# Fitting a nanobody to a Microbacterium acetyltransferase domain

The surface covered by this nanobody spanned several strands, with neighbouring loops and helical residues, on an N-acetyltransferase domain-containing protein from Microbacterium. It mixed exposed hydrophobic side chains with acidic and basic ones. All structures and binding outcomes here were computed predictions, and none was measured.

Target sequence: MPAGSPDCARSPTRVPAAPGAPERTYPVGVTELRFTNEADASRYTLYRGDDLVGVLDYRDDGRTVAMTRAYTVPTFRGHGYAGDLVSRAVGELEQRGDRGVIPVCWYVADWFEANPAHRGLLKRTA

Starting nanobody: QVQLQESGGGLVQAGGSLRLSCAASGRSFDFSNMGWYRQAPGKERELVATIFDNAGSFYADSVRGRFTIARDNAKNTVYLQMNSLNPEDTAVYYCNAETYDSYGGSEEDYWGQGTQVTVSS

A model of the two together, with the target as the first chain:
């Protein structure tokens, strides 16, 4: 997580979970996470209670969702929340089936590399 | 370039209130988030509160319910209303802002010079 180096992500020091890897576990008593697609703001949002944990900004043209920025609030960095947020956003889009994804943000691109089972969402360019 | 100007610090008795302000100036810019950090003597700088451009906010557990962050997008200004202050809130408070640059350059952190808040018992 070097500051200022990636142009689209201020987030964790960990890569996304490897394919088939167990889900990250958190200490007992962790408040439930709330995932929301705030379409009016063009962002997926993750909350812990009333606290914003992070956001995943996007641009949606009706066919393709370009995931442009991943941000995790500094206190929550290093706990895998950015990967969790990308995973939840990808899952929602797979369930809908009406969008492709362009991983504009390097963090999202790395996430797809680490999770190749989801590459069917990637828009093939030509 | 962006310049952050903080104000509102000072000495206050325990139980009192202060309102910090941080105004951003310079050329046209888009901030993705603005916030406040603090650093007490001998301690590391810690995040107090942050607020996104038209979205939610975060508060450290130590200030939750007592502090309120607010943002005036028209003036590029962030405020921190601090109520029920106690001596553990004594610190230098720093304004922070991050820019969101669409041409793919660096995302940059900007910091104010800090304002002292001292809470006497």
């Amino acid at each position: 997580m070097p500051a200022g180096s990636p142009d689209c992500a201020r987030s964790p020091t960990r890569v996304p979970a490897a394919p088939g890897a167990p889900e990250r576990t958190y200490p007992v008593g962790v408040t439930e996470l709330r995932f929301t697609n705030e379409a009016d703001a063009s962002r997926y949002t993750l909350y812990r209670g009333d606290d914003l944990v992070g956001v995943l900004d996007y641009r949606d043209d009706g066919r393709t969702v370009a995931m442009t920025r991943a941000y995790t609030v500094p206190t929550f960095r290093g706990h895998g929340y950015a990967g969790d947020l990308v995973s939840r956003a990808v899952g929602e889009l797979e369930q809908r089936g009406d969008r492709g994804v362009i991983p504009v943000c390097w963090y999202v691109a790395d996430w797809f590399e680490a999770n190749p089972a989801h590459r069917g969402l990637l828009k093939r360019t030509a | 370039q962006v310049q952050l100007q903080e104000s509102g610090g000072g000495l206050v008795q325990a139980g009192g209130s202060l309102r910090l302000s941080c105004a951003a100036s310079g050329r046209s810019f888009d901030f993705s988030n603005m916030g406040w950090y603090r650093q007490a003597p001998g301690k590391e700088r810690e995040l107090v509160a942050t607020i996104f451009d038209n979205a939610g906010s975060f508060y450290a557990d130590s200030v939750r319910g007592r502090f309120t962050i607010a943002r005036d997008n028209a003036k590029n200004t962030v405020y921190l209303q601090m109520n029920s202050l106690n001596p553990e809130d004594t610190a230098v408070y720093y304004c922070n802002a991050e820019t969101y640059d669409s041409y793919g350059g660096s995302e940059e952190d900007y910091w104010g010079q800090g304002t002292q808040v001292t809470v006497s018992s």

Numbering runs sequentially along each chain rather than following an antibody scheme. At the start, the binder's CDR2 laid F52 against target L52, V55 and Y71, and F58 against target D51, V73, T75 and F76. CDR1 hydrogen-bonded to target R69 and Y71, while acidic CDR3 residues paired with target R10 and R69. Each round mutated the best design so far, called the reference.

## 1. Y59R

Y59R strengthened the modelled interaction and was carried forward. The CDR2 tyrosine had only grazed target D51, whereas arginine formed a salt bridge with target D50 and a backbone hydrogen bond to D51. The pose shifted, pairing framework D61 with target R48 and framework R64 with target D50, though R64 also approached the positive R48. A cation probably suited this acidic stretch.

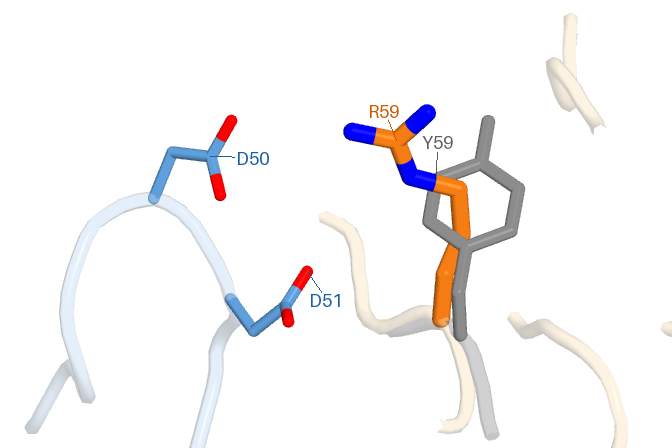
Y59R beside target D50 and D51, with the old side chain gray, the new one orange and target residues blue. Here and below, any dashes link polar atoms that lie close in one sampled model; the text counts only contacts that most of the models share.

## 2. D53L/Y100R

With D53L/Y100R the modelled interaction got weaker, and the reference stood. Both original residues had held target R43, D53 through a salt bridge and Y100 through a hydrogen bond. The variant could not be placed reliably, so losing those partners was only a plausible explanation.

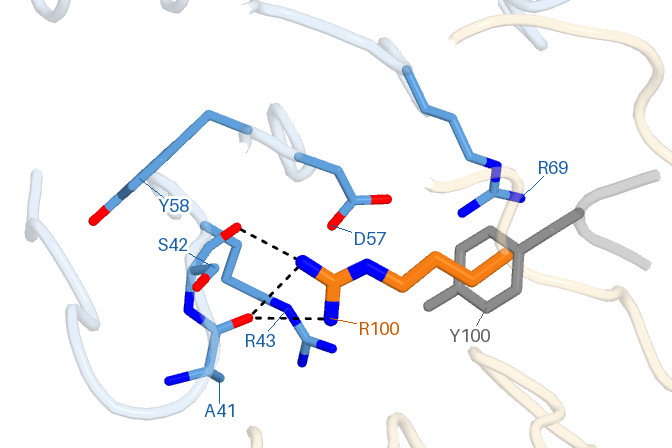
Y100R with nearby target residues including R43, D57 and R69.

## 3. D109N

D109N left the modelled interaction essentially unchanged and was not kept. The neutral amide gave up a CDR3 salt bridge to target R10 and merely brushed target P2 and R10. Binder R64 also lost its bridge to target D50. Neither pair seemed to contribute much, as is common for charges exposed to water.

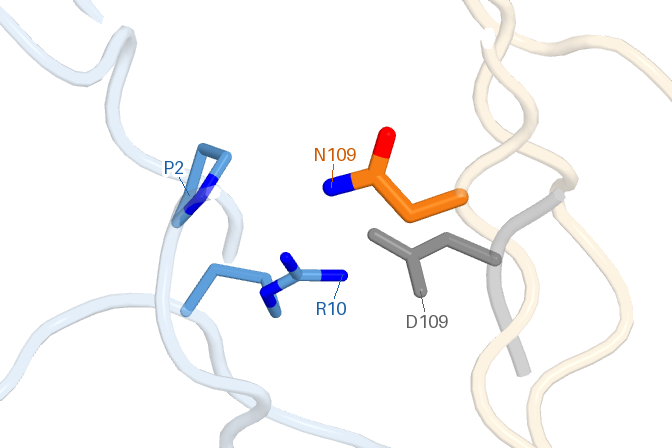
D109N near target P2 and R10.

## 4. S57N/F58Y

S57N/F58Y made the modelled interaction much weaker and was dropped. In the reference, binder S57 bonded backbone to backbone with target L52, and F58 sat against the patch around target V73 and F76. No dependable pose emerged. An added hydroxyl might have suited that largely nonpolar patch poorly, but the two mutations could not be separated.

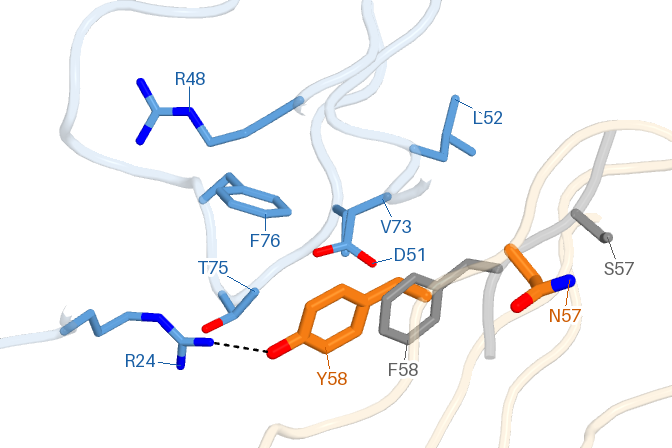
S57N/F58Y with target residues including L52, V73, T75 and F76.

## 5. F52Y/E107Y

F52Y/E107Y gave a stronger modelled interaction and became the reference. Binder Y52 preserved the ring's contacts with target L52, V55 and Y71 and added a hydrogen bond to target D57. In CDR3, E107 had lacked a stable partner in the reference, while tyrosine lay along target C8, A9 and R10. The pose moved, adding a backbone hydrogen bond from binder G56 to target Y47. Either tyrosine could have supplied the gain.

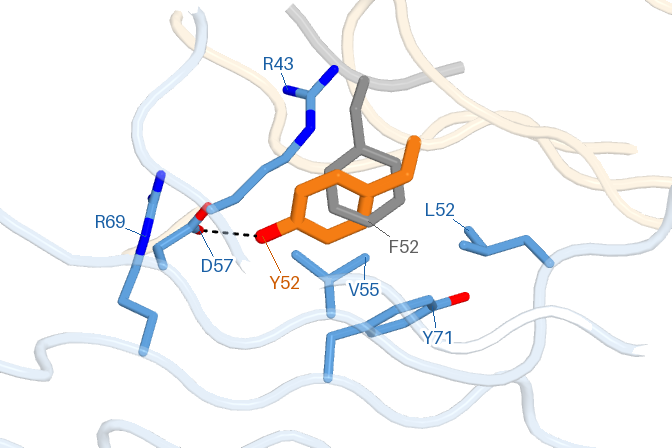
F52Y among target residues including L52, V55, D57 and Y71.

## 6. Y52F/F58Y/Y107F

Y52F/F58Y/Y107F weakened the modelled interaction sharply and was discarded. It removed the hydroxyl that bonded to target D57, added one beside target V73 and F76, and stripped another from the ring on target C8 to R10. Without a trustworthy pose the cause stayed open, although F58Y had now appeared in two large losses.

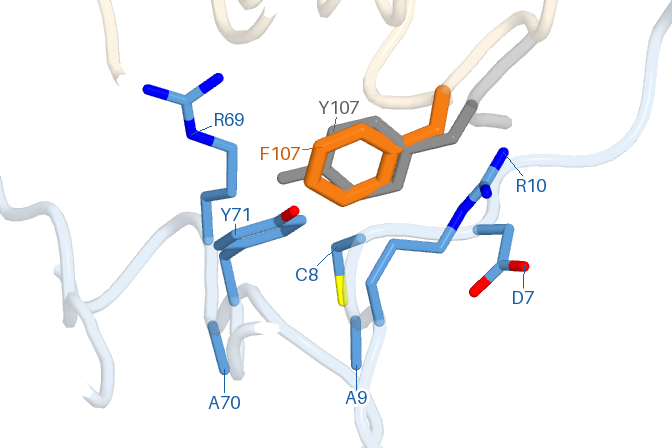
Y107F with target residues including C8, A9 and R10.

## 7. N54G/A55I/Y100R

After N54G/A55I/Y100R the modelled interaction was weaker, so the reference remained. Glycine lost binder N54's faint contact with target R43, while isoleucine leaned on R43 as alanine had. Binder R100 traded tyrosine's packing against target R69 for a salt bridge to target D57. That bridge may not have repaid the lost packing or a more flexible CDR2.

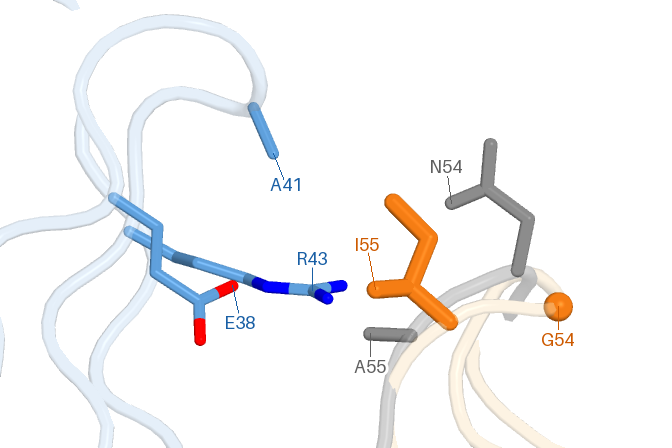
N54G/A55I near target E38, A41 and R43.

## 8. N33D/F58K/Y107R

N33D/F58K/Y107R produced a far weaker modelled interaction and was rejected. All three put charge where neutral side chains had packed: N33 on target Y71, F58 on the patch around target F76, and Y107 beside target R10. Burying charge is costly, which might explain the loss, but the new contacts could not be predicted reliably.

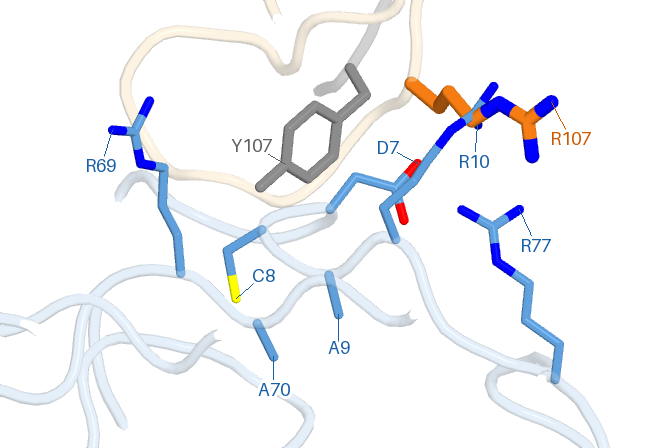
Y107R, with the variant laid onto the earlier pose, near target residues including C8, A9 and R10.

## 9. G104T

The single mutation G104T weakened the modelled interaction and was not retained. Neither residue at this CDR3 position held a lasting target contact. Elsewhere, binder E98 gained a salt bridge to target R77, and binder G56 lost its bond to target Y47. Local contacts did not explain the result; perhaps the loop needed glycine's backbone freedom.

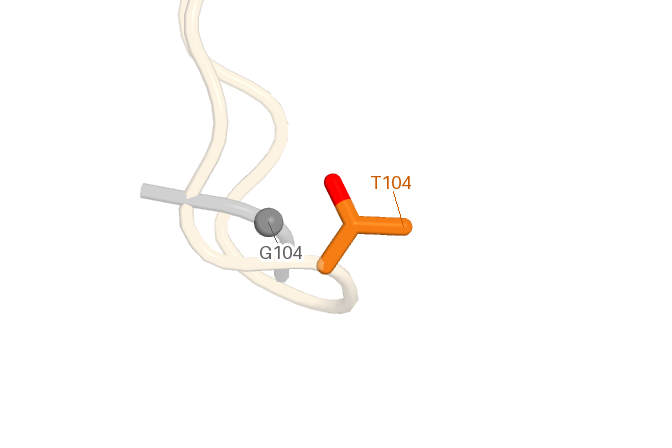
G104T, with no target residue close enough to draw.

## 10. Y52F/F58Y

With Y52F/F58Y the modelled interaction became much weaker, leaving the reference in place. Both rings kept their packing partners, but binder F52 could not hydrogen-bond to target D57. Binder N33 and G56 also lost their contacts with target Y71 and Y47, respectively. Hydroxyl placement apparently mattered, though the loss could not be divided between the two sites.

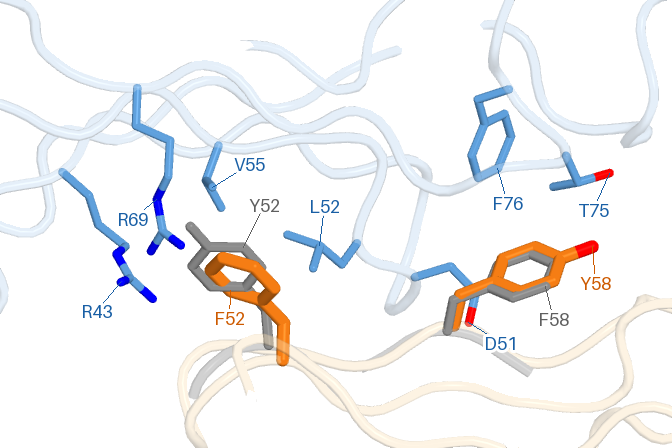
Y52F/F58Y with target residues including L52, V55, T75 and F76.

## 11. E98D/Y100F/G104M

E98D/Y100F/G104M, all in CDR3, made the modelled interaction weaker and was set aside. The shorter D98 lost glutamate's salt bridge to target R10 and only skimmed target Y71 and R77. Binder F100 stayed against target R69 and also reached C8, while M104, like glycine, found no steady partner. The loss might have reflected reduced loop freedom or the bond from binder G56 to target Y47, which vanished again.

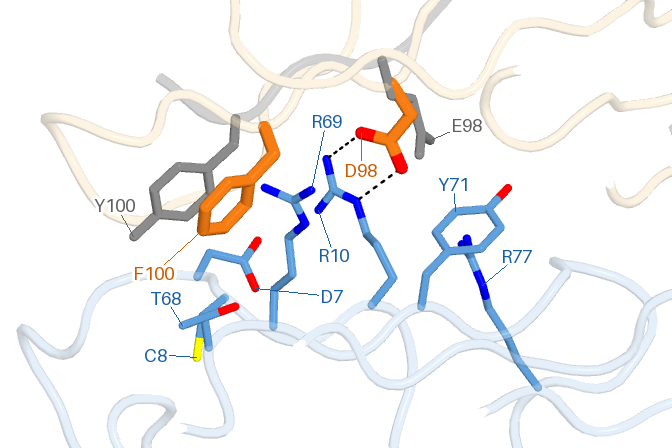
E98D/Y100F with target residues including C8, R10, R69 and R77.

## 12. G56N/G105R/D109N

With G56N/G105R/D109N the modelled interaction grew stronger, and all three mutations were kept. Where binder G56 had offered only a backbone bond to target Y47, asparagine hydrogen-bonded to target E38, R43 and Y47 and rested against L52. Binder R105 reached target P2, replacing glycine's glancing contacts with target S5 to D7. As the pose shifted, binder E98, Y107 and N109 all let go of target R10. The N56 amide, able to donate and accept hydrogen bonds among mixed charges, was the likeliest contributor, though it was not tested alone.

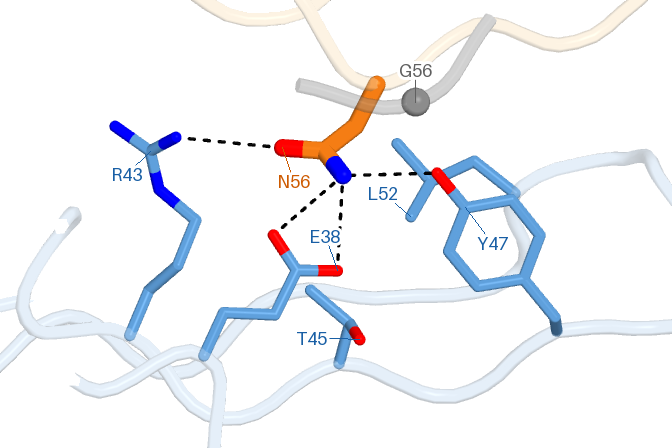
G56N among target E38, R43, T45, Y47 and L52.

## 13. S32D/N33V/S102R

S32D/N33V/S102R strengthened the modelled interaction, giving a new reference. In CDR1, S32 had scarcely reached target R69, whereas aspartate lay against it and formed a salt bridge. Valine kept asparagine's contact with target Y71 using a nonpolar surface. Binder R102 only brushed target T68 and V104, where serine had no stable contact, but in the shifted pose binder Y103 bonded backbone to backbone with target W106. Charge pairing, packing and the new backbone bond could all have helped.

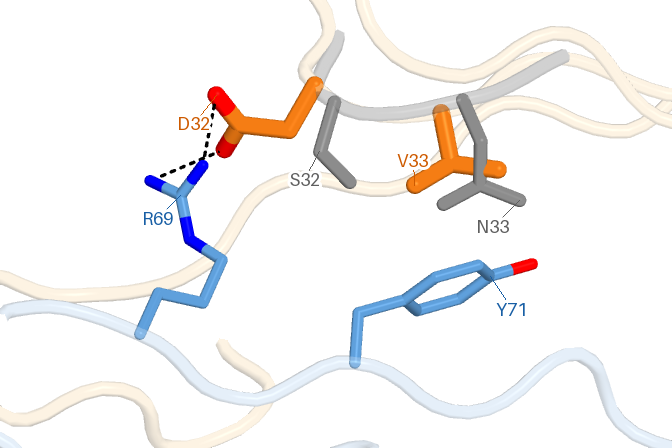
S32D/N33V beside target R69 and Y71.

## 14. D53M

D53M alone made the modelled interaction far weaker and was dropped. Binder D53 had nestled against target R43 in a salt bridge, which methionine could not form, and the variant had no reliable pose. Together with the loss that accompanied D53L in round 2, this suggested that hydrophobic bulk could not replace the negative charge.

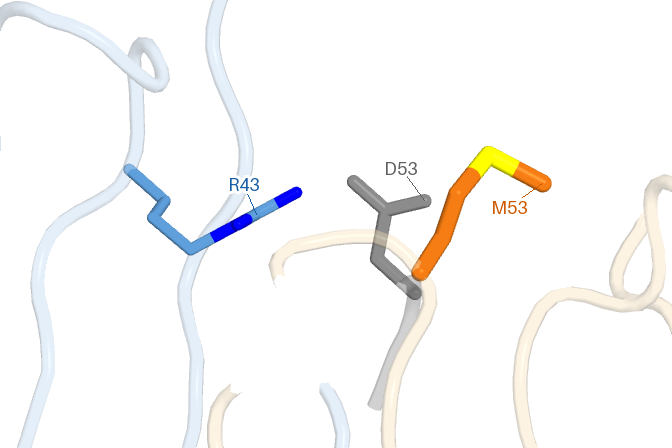
D53M beside target R43, with the variant laid onto the earlier pose.

## 15. T50A/S57Y/R105N

T50A/S57Y/R105N greatly weakened the modelled interaction, and the reference held. Binder position 50 had only marginal contacts before and after, and Y57 kept the backbone bond to target L52. Binder N105, however, lost the contact with target W106 that arginine had made in the reference. Binder Y52 and N56 also disengaged from target R43, so disruption in either CDR2 or CDR3 could have been responsible.

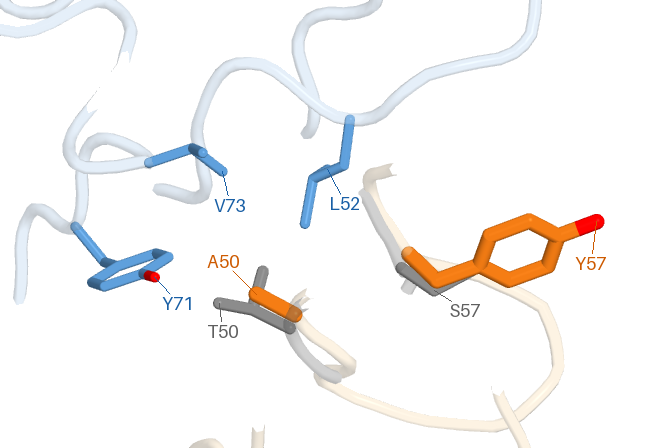
T50A/S57Y near target L52, Y71 and V73.

## 16. S57Q/Y100D/S106T

S57Q/Y100D/S106T yielded a weaker modelled interaction and was not adopted. Binder Q57 preserved the backbone bond to target L52, and T106 lost only fleeting contacts. Binder D100 gained a salt bridge to target R69 but surrendered tyrosine's packing against target P6 and D7. The pose shifted, breaking the hydrogen bond from binder Y52 to target R69 and the bridge from binder R59 to target D51. The new charge pair seemingly failed to offset these losses.

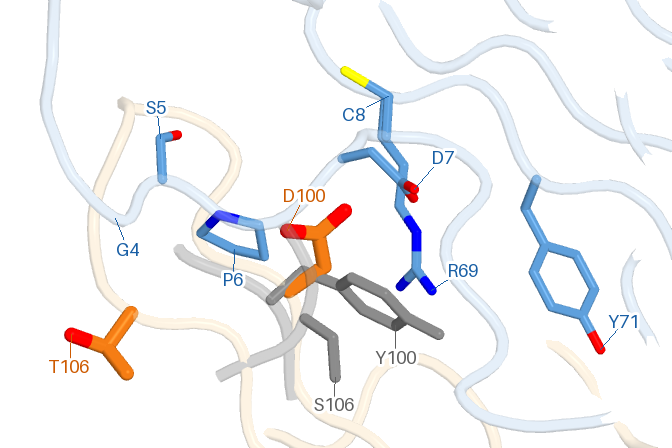
Y100D/S106T with target residues including S5, P6, D7 and R69.

## 17. D32Y/Y100F/G104L

With D32Y/Y100F/G104L the modelled interaction got much weaker, and the variant was discarded. Binder Y32 lost aspartate's salt bridge to target R69, and F100 left R69 to lie against target D7 to A9 and W106. Binder L104 lost glycine's light contacts, and the shifted pose lacked the backbone bond from binder Y103 to target W106. Releasing R69 and reshaping CDR3 were both plausible causes.

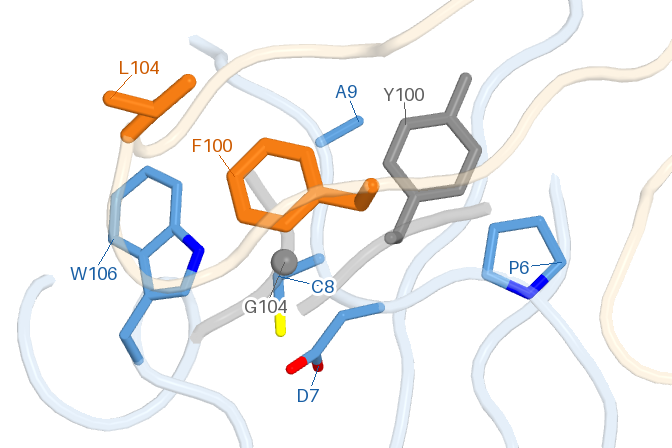
Y100F/G104L near target P6 to A9 and W106, with the old binder laid onto the new pose.

## The resulting design

The best design came from round 13 and carried S32D/N33V/F52Y/G56N/Y59R/S102R/G105R/E107Y/D109N. Its modelled interaction was far stronger than the starting nanobody's, and its interface was predicted with confidence.

Final sequence: QVQLQESGGGLVQAGGSLRLSCAASGRSFDFDVMGWYRQAPGKERELVATIYDNANSFRADSVRGRFTIARDNAKNTVYLQMNSLNPEDTAVYYCNAETYDRYGRSYENYWGQGTQVTVSS

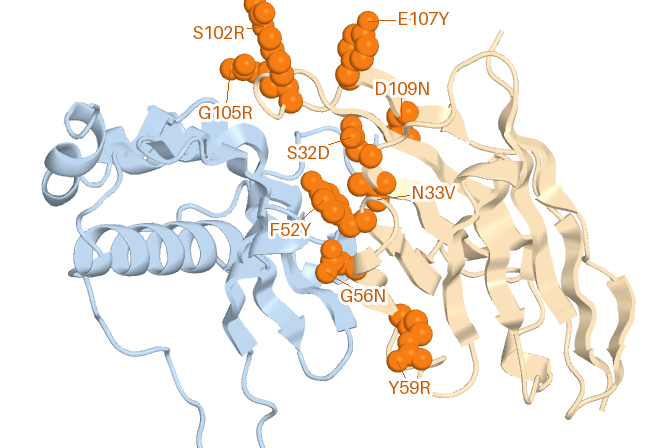
The whole final complex, with the target pale blue, the binder pale orange and side chains that differ from the start as orange spheres.

## What this target wants from a binder

The predictions favored an interface centred on CDR2. Single mutations supported an acid at binder position 53, facing target R43, and arginine at 59, facing target D50 and D51. Combined mutations pointed to tyrosine at 52 to reach target D57, asparagine at 56 for target E38, R43 and Y47, and phenylalanine at 58 against target V73, T75 and F76. Position 57 bonded through its backbone, and no variant enlarging its serine improved the prediction.

Outside CDR2, the favored design had aspartate at 32 and tyrosine at 100 against target R69, valine at 33 on target Y71, and the Y103 backbone and R105 side chain engaging target W106. Salt bridges to target R10 appeared dispensable.

The predictions argued against hydrophobic residues at binder position 53 and against replacing G104. On evidence from combined mutations only, they also disfavored a hydroxyl or positive charge at 58, and trading the ring at 100 for a charged side chain, even one that formed a salt bridge.